User: The target is a DUF6516 family protein from Thermodesulfobacteriota, and the binder is a nanobody. What site does it cover?

Target: MLIEEYFRHIGQTIEESCSIINSQLVNDKRSLYIGFIEGKLIFLNGSSLRFMEFVNLKAETKRYKYSYHYQDSDDKLVFRYDMAPHHQEVRTFPHHKHTATGDIIESTAPSLAEVLEEIEDFSE

Starting nanobody: EVQLVESGGGLVQAGGSLRLSCAASGFTISTNNMTWYRQAPGKEREWVAAIKSNGSAYYADSVKGRFTISRDNSKNTVYLQMNSLKPEDTAVYYCNVYLNEEGPNSKQYWGQGTQVTVSS

Predicted structure:
């Protein structure tokens, strides 16, 4: 998969979501297989998701860095996924999830589609 | 510069129909997601229907099967056809768009609204 195909896949995932009413995407192709993408998504209920990914698709769909930061309509954190060196106590290090209460818990690296599914569950 | 102007509201008896219009200027509706909201007295504003730039339409559960959102890109106008109206549909109806600004931000624009009153 080329990086431009990956960026199109991200855009298609967003377009197919019924709950997203606005999106801003910025991407930067570094090579055929390496690039950066970030976005801000606004949902029908007023909540928002900010995300970024820095990826190298040649090695395997390996994300060098990512974050997904979801806030409610009052701009309060609901959850965040990211990758950082400071939480070595979780067994999924460096991958972890921040909860609304500030707790750090075990997590695998989610896709954008998986994050969007989790957001849909919160609006139930 | 950016304007949304709703029209077509009025007084109607329960079971009746109305068609709302939202005329847009200062931007192109075909490349943006357009949304109808409503606000009843003493209640929070709630979304009603959305039409995405790709033409797909979505509805709140309370109006599914009764309301239809559509657009005419040549007139830069969005419509809300409201059938089988109920007293609980009484509200001011607003047209809404988020437009992307320079940088990572977007800006939300509202029309002035059109009153719909459904009598029992």
């Amino acid at each position: 998969m080329l990086i431009e195909e990956y960026f199109r896949h991200i855009g298609q995932t967003i377009e197919e979501s019924c709950s997203i009413i606005n999106s801003q995407l910025v991407n930067d192709k570094r090579s055929l297989y390496i690039g950066f993408i970030e976005g801000k998504l606004i949902f029908l209920n007023g909540s928002s998701l900010r995300f970024m990914e820095f990826v190298n698709l040649k090695a395997e769909t390996k994300r060098y860095k990512y974050s997904y930061h979801y806030q409610d309509s009052d701009d309060k954190l609901v959850f965040r996924y990211d990758m950082a060196p400071h939480h070595q106590e979780v067994r999924t290090f460096p991958h972890h999830k921040h909860t609304a209460t500030g707790d750090i818990i075990e997590s695998t690296a989610p896709s954008l589609a998986e994050v969007l599914e989790e957001i849909e569950d919160f609006s139930e | 510069e950016v304007q949304l102007v709703e029209s077509g509201g009025g007084l109607v008896q329960a079971g009746g129909s109305l068609r709302l219009s939202c005329a847009a200027s200062g931007f192109t509706i075909s490349t943006n997601n357009m949304t109808w909201y409503r606000q009843a007295p003493g209640k929070e504003r709630e979304w009603v229907a959305a039409i995405k730039s790709n033409g797909s339409a979505y509805y709140a559960d309370s109006v599914k099967g009764r309301f239809t959102i559509s657009r005419d890109n040549s007139k830069n106008t969005v419509y809300l056809q409201m059938n089988s109206l109920k007293p609980e549909d009484t509200a001011v109806y607003y047209c809404n768009v988020y437009l992307n600004e320079e940088g990572p931000n977007s800006k939300q624009y509202w029309g002035q609204g059109t009153q719909v009153t459904v009598s029992s």

Model: The site lies mostly on target strands, including Ile21, Asn22, Gln24, Val26, Glu38, Lys40 and Ile42, with loop residues such as Cys18 and Leu44 and the helical Glu15. Numbering is sequential along each chain, not an antibody scheme. Every structure here is modelled, and every statement about binding is a prediction drawn from it, not a measurement.

User: What do P104R and S106I do together in CDR3? Binder Pro104 only grazes target Gln24, and Ser106 hydrogen-bonds to target Asn22.

Model: The design is predicted to bind more tightly and becomes the incumbent, the best so far and the base for further substitutions. Arg104 rests against target Gln24 and Val26 and forms a salt bridge with Glu38, while Ile106 meets Gln24, Lys40 and Ile42. These gains may outweigh the hydrogen bonds lost from binder Ser106 and the Asn105 backbone, though neither substitution can be credited alone.

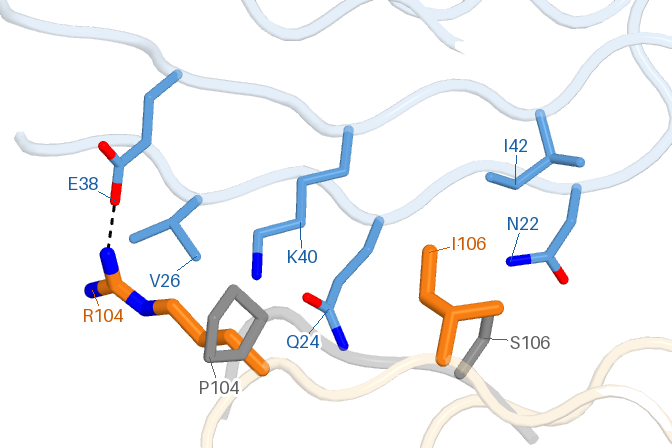
S106I and P104R near target Asn22, Gln24, Glu38 and Ile42, with old side chains gray, new ones orange and target residues blue. Throughout, dashed lines are the polar contacts of just the one model drawn; the text follows the consensus of the predictions, so the two can differ.

User: What about K52S with N54K in CDR2? Lys52 hydrogen-bonds to the target backbone at Glu15, Ser17 and Ile20, while Asn54 hardly reaches Glu15.

Model: Predicted affinity is far lower than the incumbent's, and no reliable pose emerges. Serine is probably too short to replace lysine's bonds, though Lys54 could also contribute.

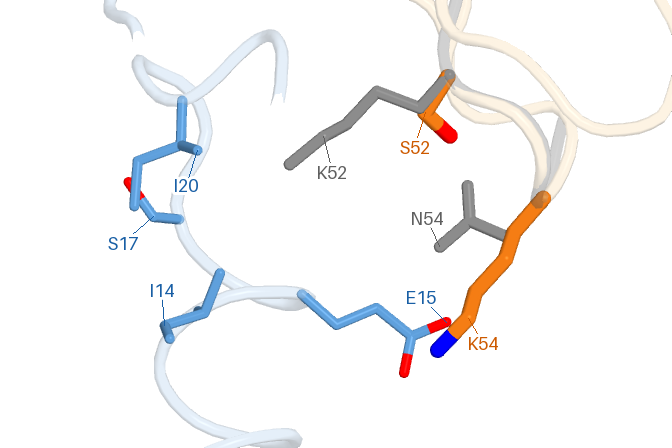
K52S and N54K laid onto the earlier pose, near target Glu15, Ser17 and Ile20.

User: And I106N, replacing the isoleucine that lies against target Gln24, Lys40 and Ile42?

Model: The modelled interface deteriorates, so Ile106 stays. Asn106 hydrogen-bonds to target Asn22 and still touches Ile42, but leaves Gln24 and Lys40. The new bond apparently does not repay the lost packing.

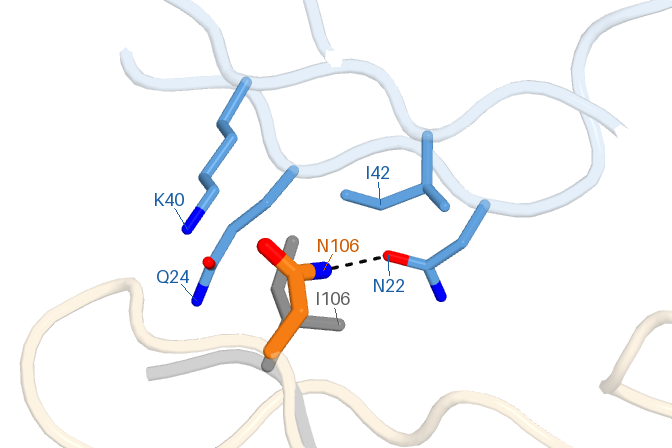
I106N beside target Asn22, Gln24, Lys40 and Ile42.

User: Tyr98 in CDR3 sits against target Ile21, Asn22 and Ile42. How does Y98E fare?

Model: It is expected to reduce affinity sharply, and the nanobody cannot be placed with confidence. A charged carboxylate is probably a poor replacement for an aromatic ring beside two isoleucines.

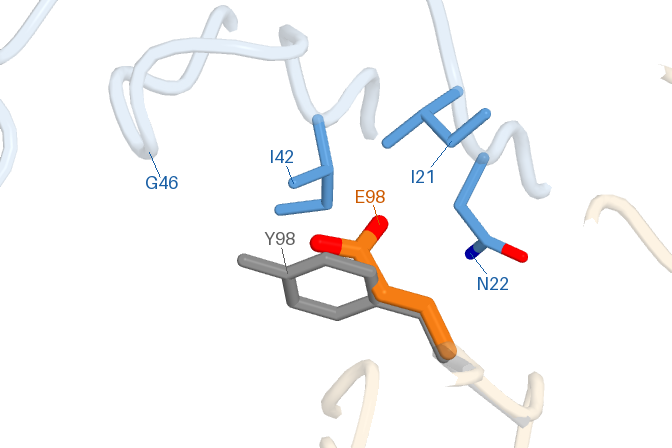
Y98E superimposed on the earlier pose, near target Ile21, Asn22 and Ile42.

User: Suppose Y98S comes with N33Q and T35I in CDR1. Asn33 touches target Ile21 and hydrogen-bonds to its backbone, while Thr35 just brushes Ile21 and Leu44.

Model: This design is predicted to bind much more weakly, with no dependable pose. Losing the ring or disturbing the backbone bond could each be responsible, and the three effects cannot be separated.

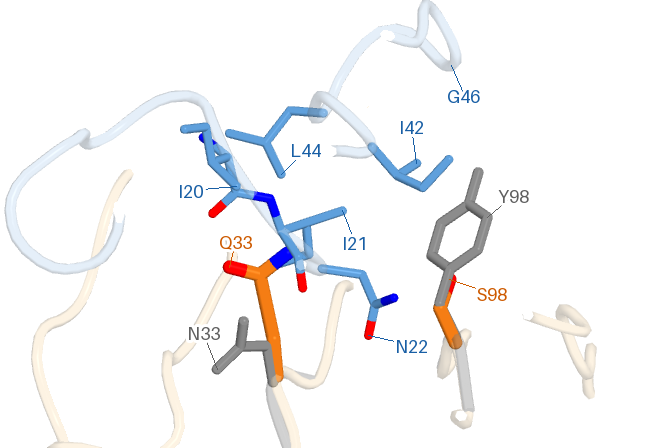
N33Q and Y98S laid onto the earlier pose, near target Ile21, Asn22, Ile42 and Leu44.

User: What if Y98L replaces that same ring on target Ile21, Asn22 and Ile42?

Model: Predicted affinity is far lower. The pose shifts, putting Leu98 against target Asn22, Ser23, Gln24 and Lys40. Despite some new contacts, binder Asn33 loses its hold on target Ile21, and binder Tyr37 loses its bond to the Leu44 backbone. Hydrophobicity alone seems insufficient to seat the nanobody as tyrosine does.

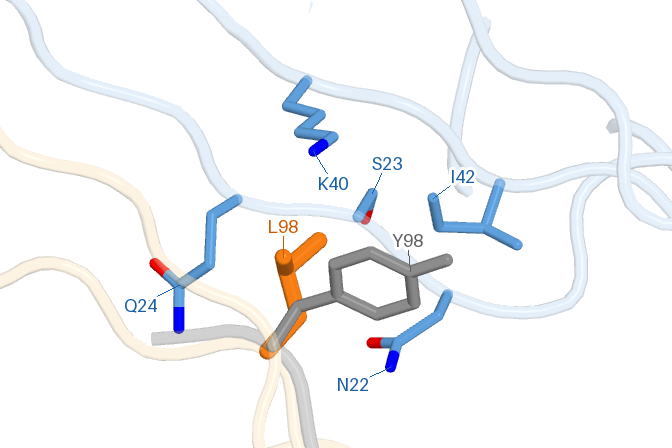
Y98L with the old binder laid onto the new pose, near target Asn22, Ser23, Gln24 and Lys40.

User: How about K52N alone, at the lysine that bonds to the backbone of target Glu15, Ser17 and Ile20?

Model: The modelled interface deteriorates severely, leaving the placement uncertain. This isolates the importance of Lys52. Its long, positively charged side chain probably reaches a cluster of backbone carbonyls that a short, neutral amide cannot satisfy.

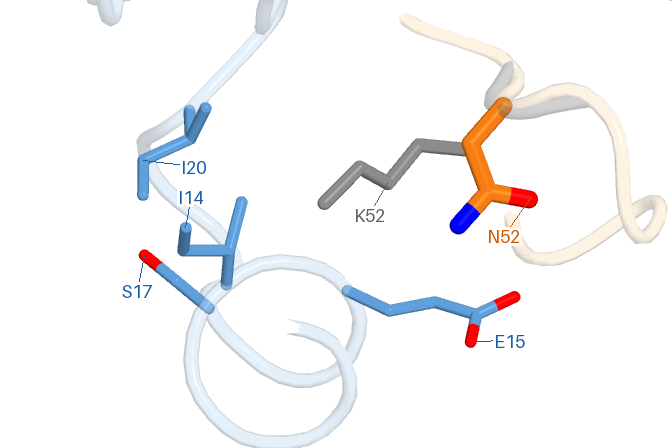
K52N overlaid on the earlier pose, near target Glu15, Ser17 and Ile20.

User: What happens with R104H plus I106N? Arg104 pairs with target Glu38, and Ile106 contacts Gln24, Lys40 and Ile42.

Model: The pair is expected to reduce affinity greatly, and no trustworthy pose results. I106N alone costs less, so histidine appears to add to the damage, perhaps because its rigid ring fits poorly over target Gln24 and Val26.

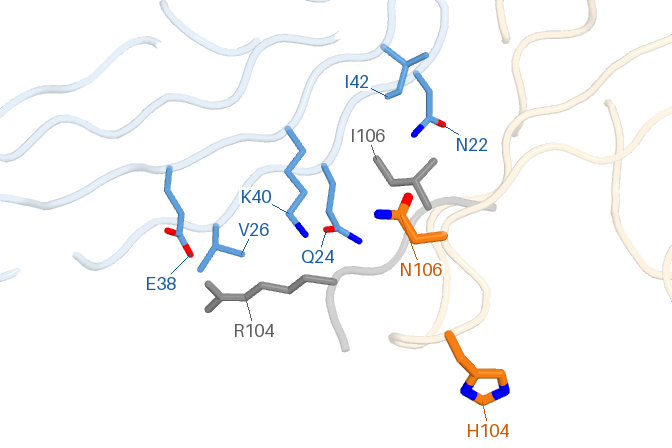
I106N and R104H laid onto the earlier pose, near target Gln24, Val26, Glu38 and Ile42.

User: And I106L, which puts an isomer in place of the isoleucine touching target Gln24, Lys40 and Ile42?

Model: The design is predicted to bind far more weakly. Without a credible pose, contacts cannot explain so large an effect. Leucine branches farther from the backbone, so shape may matter more here than hydrophobicity.

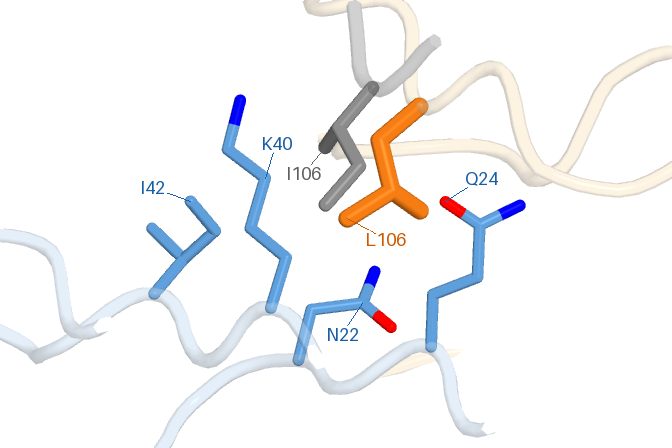
I106L beside target Asn22, Gln24, Lys40 and Ile42.

User: Asn100 in CDR3 hydrogen-bonds to target Asn22 and the Ser23 backbone, and touches Gln24. What does N100D do?

Model: Predicted affinity is much lower, and the binding mode is unresolved. Aspartate has nearly the same shape, but it adds a negative charge and cannot donate a side-chain hydrogen bond, which probably disrupts this polar network.

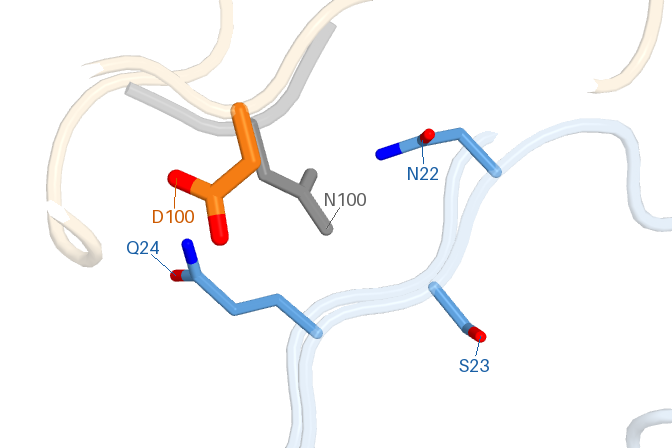
N100D superimposed on the earlier pose, near target Asn22, Ser23 and Gln24.

User: What about Y98T, at the tyrosine covering target Ile21, Asn22 and Ile42?

Model: The modelled interface deteriorates greatly, with no settled pose. Glutamate, leucine and threonine each fall well short as single substitutions, suggesting that this patch favors tyrosine's broad ring.

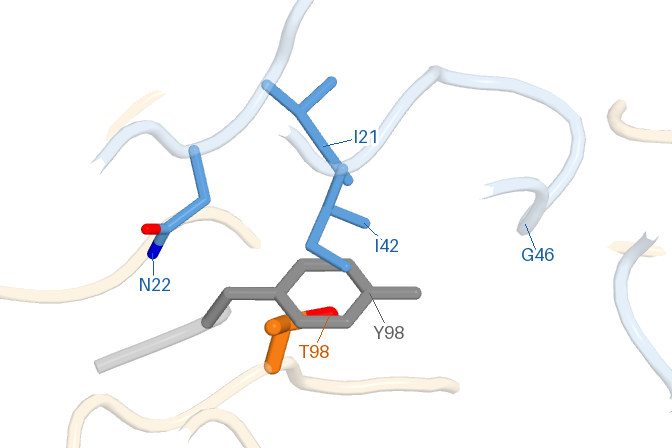
Y98T beside target Ile21, Asn22, Ile42 and Gly46.

User: How does R104L fare? Arg104 lies on target Gln24 and Val26 and makes the salt bridge with Glu38.

Model: It is expected to enhance affinity, and joins Ile106 in the new incumbent. Leu104 contacts target Gln24, Val26, Glu38, Gly39 and Arg50. The backbones of binder Glu101, Leu104 and Asn105 gain hydrogen bonds to target Gln24, although Lys52 loses its bond to Glu15. The salt bridge is evidently dispensable, and a compact nonpolar side chain may let the loop settle more snugly.

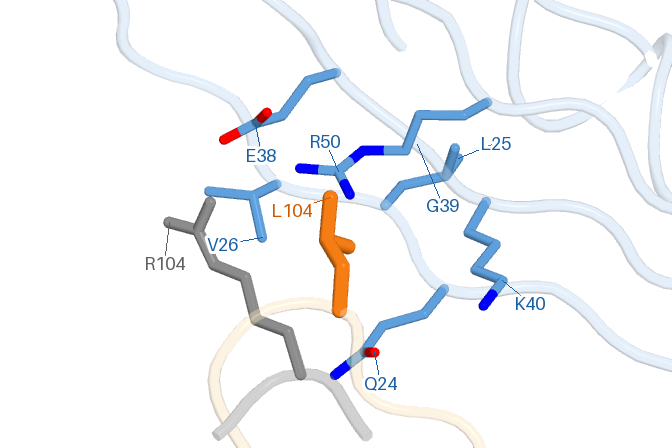
R104L among target Gln24, Val26, Glu38, Gly39 and Arg50.

User: On that incumbent, what does N100H do? Asn100 still bonds to target Asn22 and Ser23 and touches Gln24.

Model: The design is predicted to bind more weakly. His100 keeps those contacts, but binder residues 101, 104 and 105 lose their backbone bonds to target Gln24. New backbone bonds from binder Tyr98 and Gly103 apparently do not compensate, so the cost may lie in rearranging the loop around a larger residue.

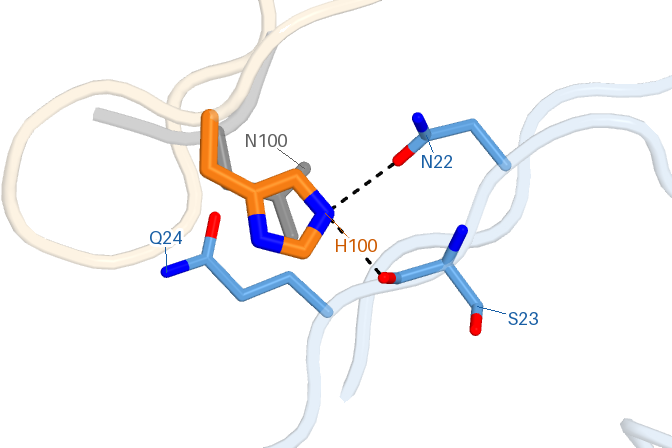
N100H beside target Asn22, Ser23 and Gln24.

User: And N100Q, lengthening the amide that meets target Asn22, Ser23 and Gln24?

Model: Predicted affinity is far lower, so the incumbent stands. Gln100 retains the Ser23 and Gln24 contacts but loses the bond to Asn22. Binder Leu104 and Asn105 also lose backbone bonds to Gln24, while Tyr98 and Gly103 gain bonds to the target. The extra methylene probably misaligns the amide.

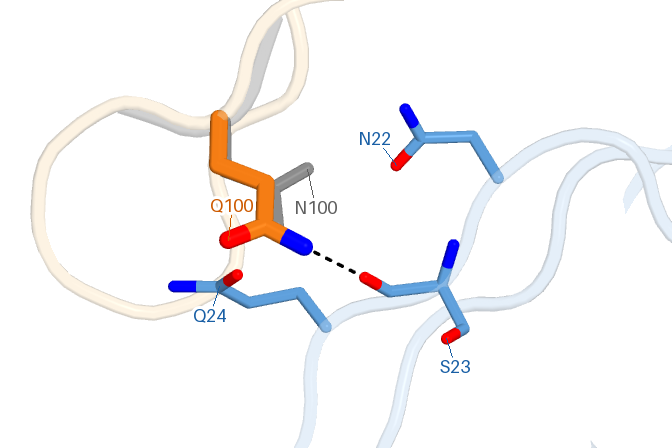
N100Q beside target Asn22, Ser23 and Gln24.

User: What about Y58P, N100H and I106S together? Tyr58 in CDR2 touches target Cys18, Asn100 bonds to Asn22 and Ser23, and Ile106 lies against Gln24, Lys40 and Ile42.

Model: The modelled interface improves, and all three enter the incumbent. Pro58 meets target Leu44, His100 rests on Gln24 without hydrogen bonds, and Ser106 bonds to Asn22 and Gln24. Binder Asn54 gains a bond to the target's Glu15 backbone and Leu104 reaches Leu25, while binder residues 101, 104 and 105 lose their backbone bonds to Gln24. Since N100H alone is unfavorable, its partners seem to offset or accommodate it, perhaps with serine taking over the polar role. Their individual shares are unknown.

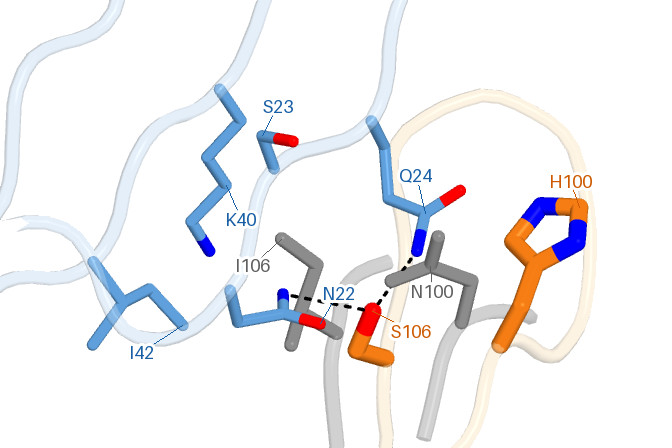
I106S and N100H near target Asn22, Ser23, Gln24, Lys40 and Ile42.

User: Which design is best overall?

Model: This last one, carrying Y58P, N100H and P104L relative to the start, with position 106 back to serine. It is predicted to bind far more tightly than the starting nanobody, and its interface is modelled with confidence.

Final nanobody: EVQLVESGGGLVQAGGSLRLSCAASGFTISTNNMTWYRQAPGKEREWVAAIKSNGSAPYADSVKGRFTISRDNSKNTVYLQMNSLKPEDTAVYYCNVYLHEEGLNSKQYWGQGTQVTVSS

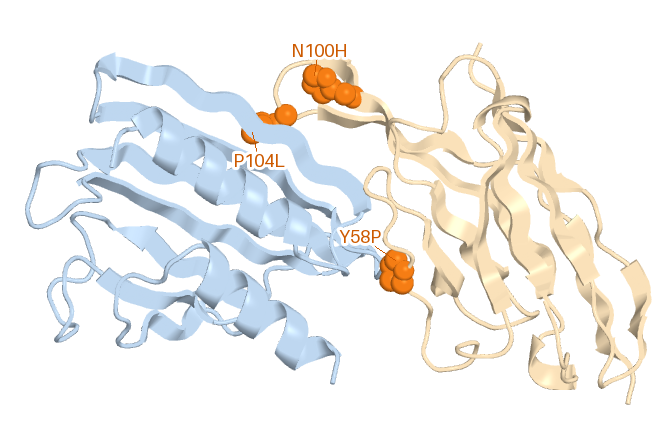
The whole final complex, with the target pale blue, the binder pale orange and side chains that differ from the start as orange spheres.

User: So what does this target want from a binder?

Model: The predictions favor two binder anchors: aromatic Tyr98 over target Ile21, Asn22 and Ile42, and long, positive Lys52 at the backbone of target Ser17 and Ile20. Binder Asn33 on Ile21, and Trp47 and Pro58 on Leu44, add contacts whose separate value is untested. In CDR3, they favor nonpolar leucine at 104 and hydrogen bonds to target Asn22 and Gln24. Positions 100 and 106 are best judged together: asparagine with isoleucine, or histidine with serine alongside Pro58.

They argue against shortening Lys52, removing the ring at 98, or placing aspartate or glutamine at 100. They also disfavor N100H, I106N and I106L as lone substitutions, so even a swap that looks conservative deserves caution here.